A phenylalanine flanked by leucines and alanines marks a greasy patch on the largely helical surface of our target, a bacterial ESAT-6-like protein. Against it sits a three-helix minibinder of 85 residues. Every structure and binding verdict here comes from computation, not experiment.

Target sequence: MSEVIKLNYPAMQEMAQQCKAASQRLQETARLAQQIANEMQNGALIGDAGDAFAHALTGALLPAVQKLSQKFEEVTKDIQGAISDMQAQDKGAASKFN

Starting binder: MEDFEDLAKKFFRLFDKSKKGNKRNSPKRKRVIDRLMDIFGVIGSDAKMLKELDKDLKREDKREKDSKFFRRIRRRIRRSIAEAI

Predicted structure:
Amino acid sequence: MSEVIKLNYPAMQEMAQQCKAASQRLQETARLAQQIANEMQNGALIGDAGDAFAHALTGALLPAVQKLSQKFEEVTKDIQGAISDMQAQDKGAASKFN
Amino acid sequence: MEDFEDLAKKFFRLFDKSKKGNKRNSPKRKRVIDRLMDIFGVIGSDAKMLKELDKDLKREDKREKDSKFFRRIRRRIRRSIAEAI
Repeated sequence: MSEVIKLNYPAMQEMAQQCKAASQRLQETARLAQQIANEMQNGALIGDAGDAFAHALTGALLPAVQKLSQKFEEVTKDIQGAISDMQAQDKGAASKFN
Repeated sequence: MEDFEDLAKKFFRLFDKSKKGNKRNSPKRKRVIDRLMDIFGVIGSDAKMLKELDKDLKREDKREKDSKFFRRIRRRIRRSIAEAI
């Protein structure tokens, strides 16, 4: 039997928590990238290389990190929605018989 | 999806160009490279987590003879991951 994660409440909750944590880490990473861009514009690298570095941070890296963080948030919401659907199905069956 | 490996290569190329003629090991330059390595480390780990999750769900989908309900849930989650990757 292979080591595969089966869908159940604890496994889905763990997946959602990990995705939410990843979204938060990437938001912090985006903030750090912005701080580095500010430092580069204040002369951390000499001349045009510092400007090119800062431009690449704000124009390419920062948007890509923010997009990845948003995608983790979407996955989190979809897992949470799946958990709610499972709970509603279980609760509906239970309340019909109680 | 943007390839973060290509972005990392771009930044290290830019950093290599910056040392020509003005190569000094200033504390600010060292701090920048350390922070960039931390940034790409976080990105790589989180991107790998999504790929591993999709791989596990795909493997589960092949193994399980389960209800239409559970297949729908698995495919909904995989669709969200595919849009992230």

That phenylalanine is target F53. Residues not labelled as the target's belong to the binder, and each variant is built on the running best, initially the starting binder.

## Variant 1

L50, in helix 2, rests on target F72. Does L50M leave affinity intact?

Prediction: Yes, it is about the same, so leucine stays. Methionine keeps that contact and reaches target K71, suggesting either hydrophobic chain fits.

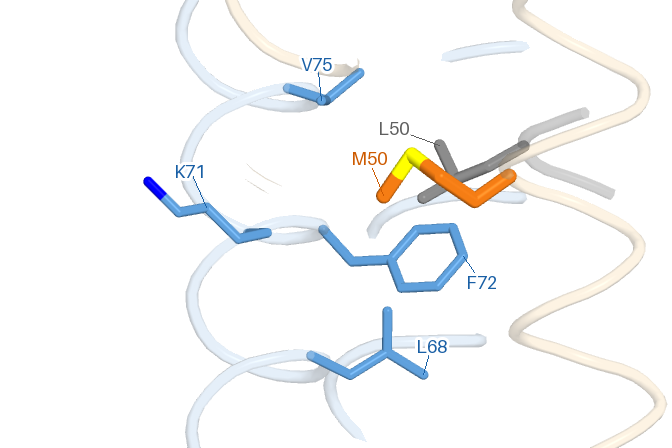
L50M beside target K71 and F72, with the old side chain gray, the new one orange and target residues blue. Only one of the repeated predictions is pictured each time, with dashes for its possible hydrogen bonds; some don't hold up in repeat predictions, and the text doesn't count them.

## Variant 2

In helix 3, F70 meets target M86, R74 target L7, and A84 target K71. Would F70L/R74F/A84V make a stronger or weaker binder?

Prediction: Much stronger, and this becomes the running best. V84 keeps its partner, perhaps filling space better than alanine, while L70 only grazes target M86 and F74 finds no stable contact. These contacts do not explain so large a gain.

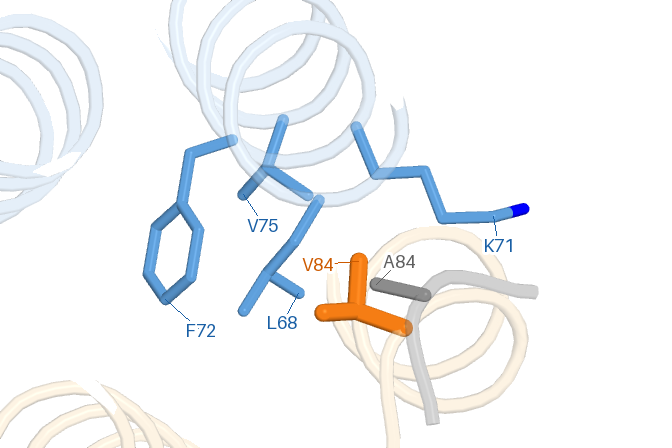
A84V beside target K71, F72 and V75.

## Variant 3

M49, in helix 2, lies against target Q18. With M49L, would binding suffer?

Prediction: Yes, it would. Leucine touches the same residue, so the contacts offer no explanation; methionine's flexibility may simply fit better.

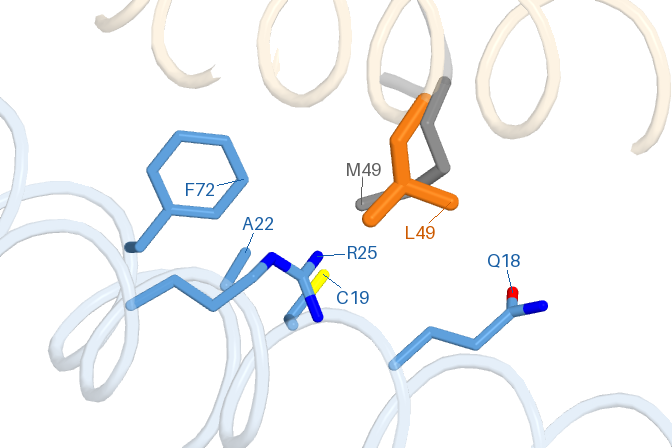
M49L near target Q18, C19 and A22.

## Variant 4

F15, in helix 1, touches target F53. In helix 3, I73 meets target A82 and M86, and S80 hydrogen-bonds to target D78. True or false: F15Y/I73K/S80E favors binding.

Prediction: False; it strongly disfavors binding. Y15 hardly reaches its partner, and K73 takes over R76's salt bridge to target D85. E80 trades a hydrogen bond for likely repulsion from target E74 and D78.

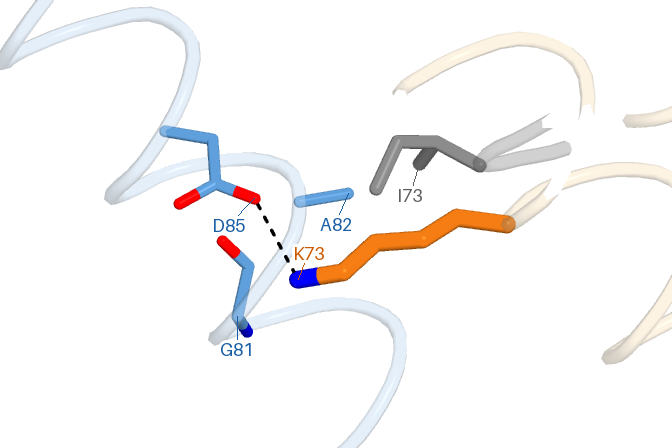
I73K near target A82 and D85, with the old binder laid onto the new pose.

## Variant 5

K10 grazes target A56, and E83 sits near the like-charged target E74. D46, in helix 2, touches target A22 and F72 and pairs with target R25. Is K10F/D46W/E83D at least as good as the running best?

Prediction: No, it falls far short. F10 settles on target A56 and D83 on target K71, but W46 cannot form the salt bridge, a plausible part of the cost.

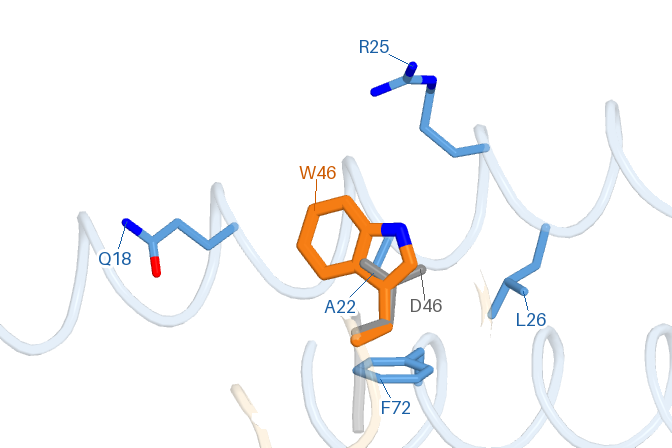
D46W beside target A22, R25 and F72.

## Variant 6

F15 contacts target F53 and V84 target K71, while F69, in helix 3, spans target D85, M86 and Q89. How does F15L/F69Y/V84H affect recognition?

Prediction: Recognition suffers. L15 holds its contact, but Y69 loses target Q89 and H84 merely skims target K67 and K71. More polar side chains may loosen both ends of helix 3.

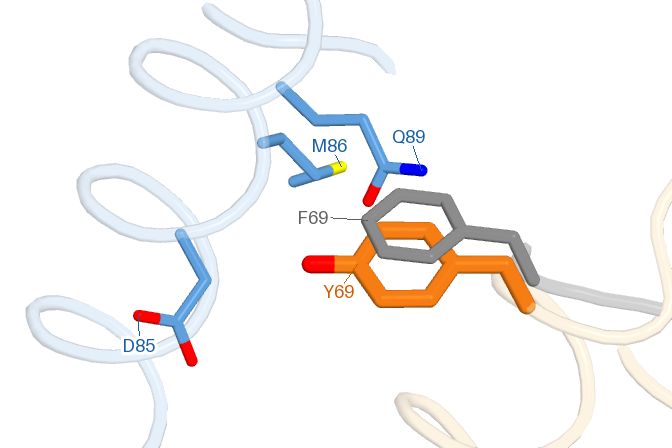
F69Y beside target D85, M86 and Q89.

## Variant 7

F11, in helix 1, nestles among target F53, A56, L57 and L61. R29 touches target L45, and F69 spans target D85, M86 and Q89. Does F11Y/R29E/F69Y leave affinity intact?

Prediction: No, affinity drops sharply. E29 keeps its contact, but Y11 loses both leucines and Y69 retains only target D85, now with a hydrogen bond. The added hydroxyls probably suit these hydrophobic neighbours poorly.

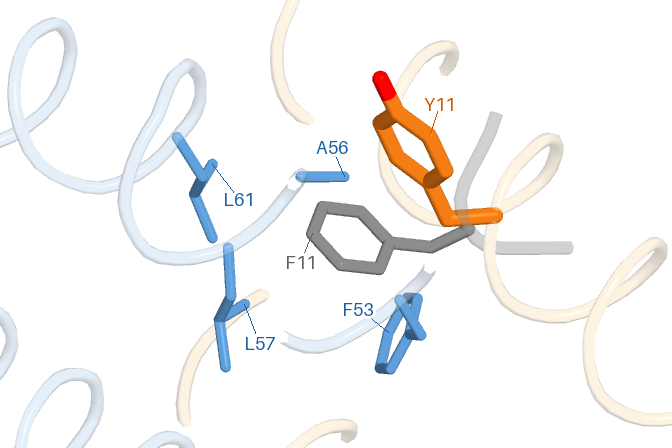
F11Y among target F53, A56, L57 and L61.

## Variant 8

F15 meets target F53 and L50 target F72, while R35 lies along target L32 and I36. Would you call F15I/R35E/L50Q stronger or weaker?

Prediction: Far weaker. The binder cannot be placed reliably, so its new contacts are unknown. An acid near target E39 and a polar group beside target F72 could both hurt.

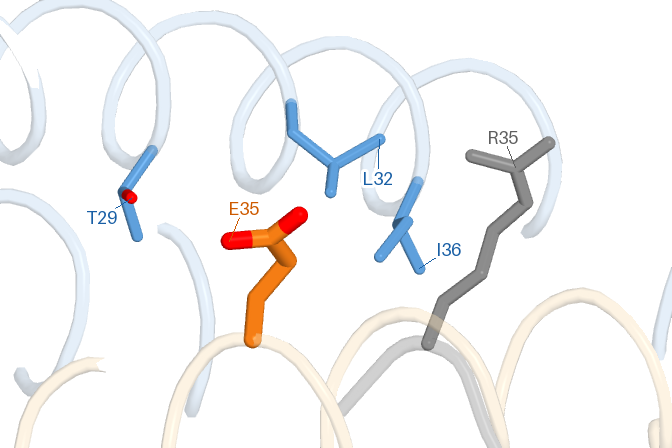
R35E near target L32 and I36, with the variant laid onto the earlier design's pose.

## Variant 9

In helix 2, I39 fits against target T29, L32 and A33, D46 pairs with target R25, and A47 grazes target F72. With I39P/D46E/A47F, would binding suffer?

Prediction: Yes, severely. No dependable bound arrangement emerges. Proline, which breaks a helix's backbone hydrogen bonding, is a natural suspect, though it is not tested alone.

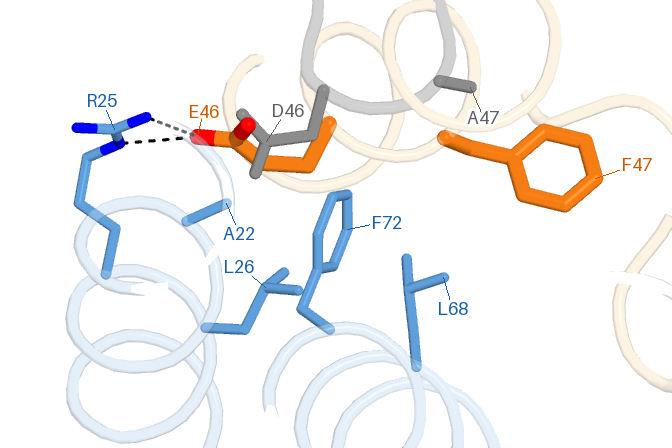
D46E and A47F near target A22, R25 and F72.

## Variant 10

I39 contacts target T29, L32 and A33, R76 bridges to target D85, and I81 brushes target V75. True or false: I39V/R76L/I81L favors binding.

Prediction: False; binding is much poorer. L81 sits closer to its partner, but V39 reaches only target T29 and L76 has no lasting contact. Thinner packing and the missing salt bridge may both contribute.

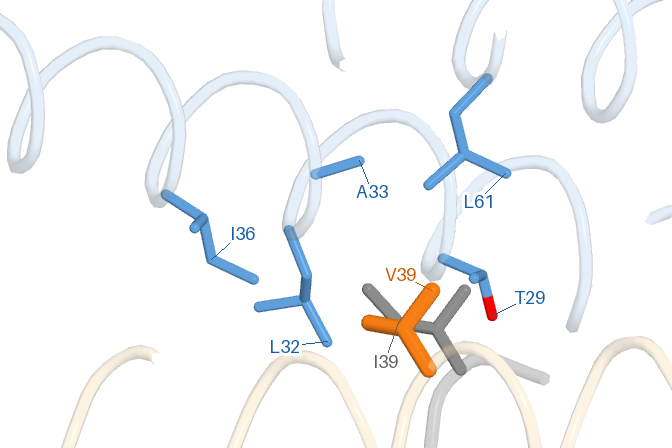
I39V beside target T29, L32 and A33.

## Variant 11

I39 occupies that same patch, S80 hydrogen-bonds to target D78, and E83 neighbours target E74. We need to match the running best: does I39V/S80M/E83Y clear that bar?

Prediction: No, it misses widely. The binder's placement is too uncertain for contacts to explain why. Valine is shorter, and methionine lacks serine's hydroxyl; either could matter.

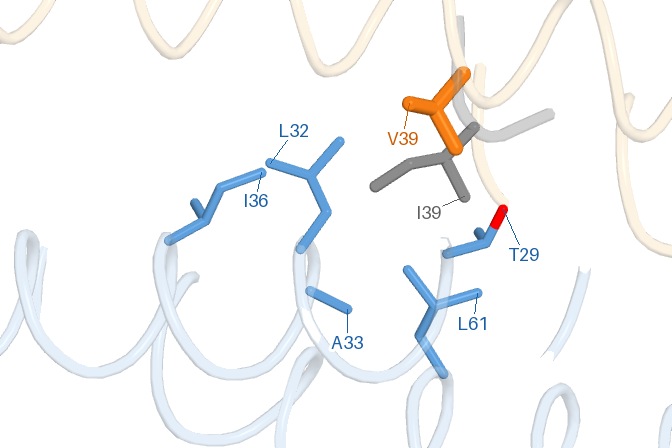
I39V near target T29, L32 and A33, with the variant laid onto the earlier design's pose.

## Variant 12

S18, in helix 1, grazes target A49. In helix 2, D46 pairs with target R25 and L53 touches target M15. What does S18T/D46E/L53V do to recognition?

Prediction: Recognition improves, giving a new running best. E46 and V53 preserve their contacts, T18 leans on target L45 and A49, and N22 hydrogen-bonds to the backbone of target I46. A closer fit to this target loop may help, though no substitution can be credited alone.

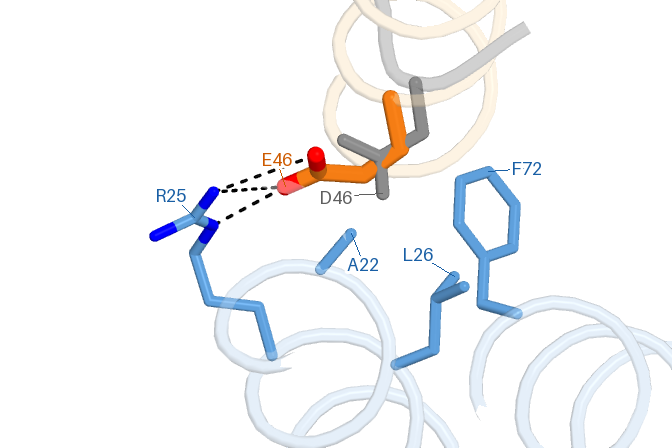
D46E beside target A22, R25 and F72.

## Variant 13

F15 now touches target L45 and F53, I39 target T29, L32, A33 and L61, and L57 target M15. Does F15W/I39P/L57V leave affinity intact?

Prediction: No, it falls steeply. W15 and V57 keep their partners, while P39 loses target A33 and L61. Proline may both underfill the patch and distort helix 2.

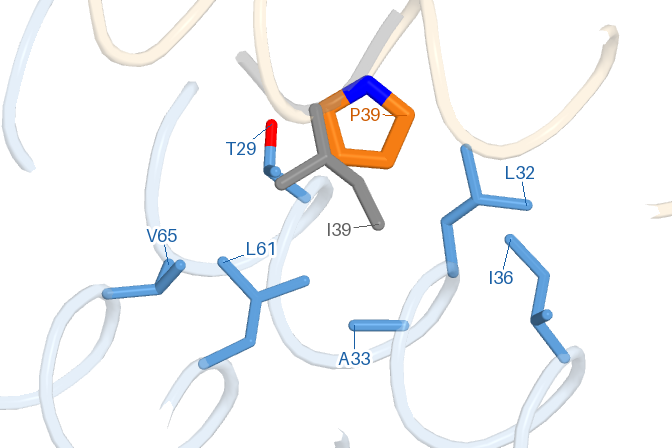
I39P among target T29, L32, A33 and L61.

## Variant 14

F11 still sits among target F53, A56, L57 and L61. Would F11I give a stronger or weaker binder?

Prediction: Stronger, and it becomes the running best. Isoleucine gives up target A56 but keeps the rest, while F4 regains target L61 and K20 reaches target I46. A compact, wholly nonpolar side chain may let helix 1 seat better.

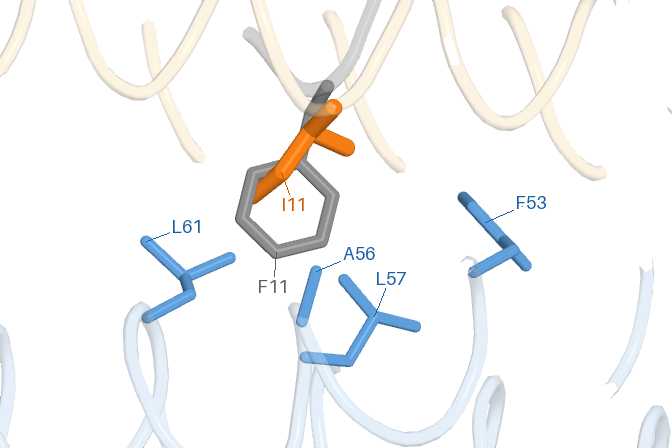
F11I among target F53, A56, L57 and L61.

## Variant 15

F15 rests on target M40 and F53, while loop residues N22 and E64 have no stable partners. With F15L/N22K/E64F, would binding suffer?

Prediction: No, it would hold steady, and the running best stands. L15 retains target F53, K22 stays free, and F64 reaches target K6 and L7. Leucine seems tolerable at position 15.

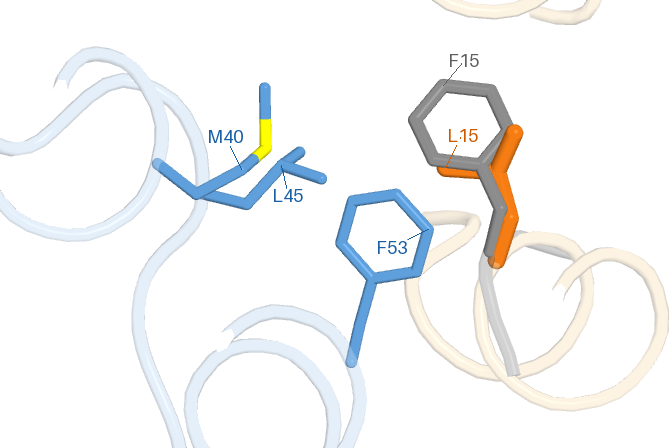
F15L near target M40, L45 and F53.

## Variant 16

E64, in the loop before helix 3, makes no lasting target contact. True or false: E64F alone favors binding.

Prediction: False; binding is essentially unaffected, so glutamate stays. F64 again meets target K6 and L7, but E60 and F74 lose target L7, suggesting contacts are merely traded.

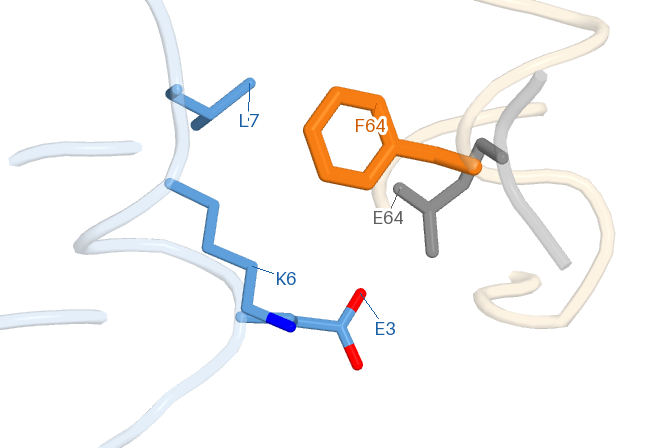
E64F near target E3, K6 and L7.

## What the target wants

The best design is variant 14, which carries F11I/S18T/D46E/L53V/F70L/R74F/A84V and is predicted to bind far better than the start.

Final sequence: MEDFEDLAKKIFRLFDKTKKGNKRNSPKRKRVIDRLMDIFGVIGSEAKMLKEVDKDLKREDKREKDSKFLRRIFRRIRRSIAEVI

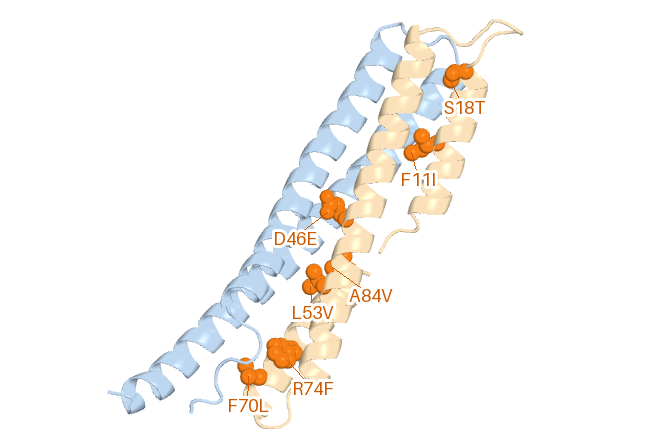
The final complex, with the target pale blue, the binder pale orange and side chains that differ from the start as orange spheres.

The predictions favor nonpolar packing along all three binder helices. Around target F53 and L61, that means isoleucine at 11 and phenylalanine or leucine at 15, alongside the untested F4, L7 and L14. Helix 2 contributes I39, M49 and leucine or methionine at 50; helix 3 contributes F69, I73 and V84. The favored polar partners are an acid at 46 for target R25, R76 for target D85, and S80 for target D78.

The predictions discourage proline or valine at 39, tyrosine at 11 or 69, and an acid at 80 facing the target's acids, while an aromatic at 64 adds no clear benefit. Only positions 11, 49, 50 and 64 were changed singly, so the other preferences are inferences from grouped substitutions.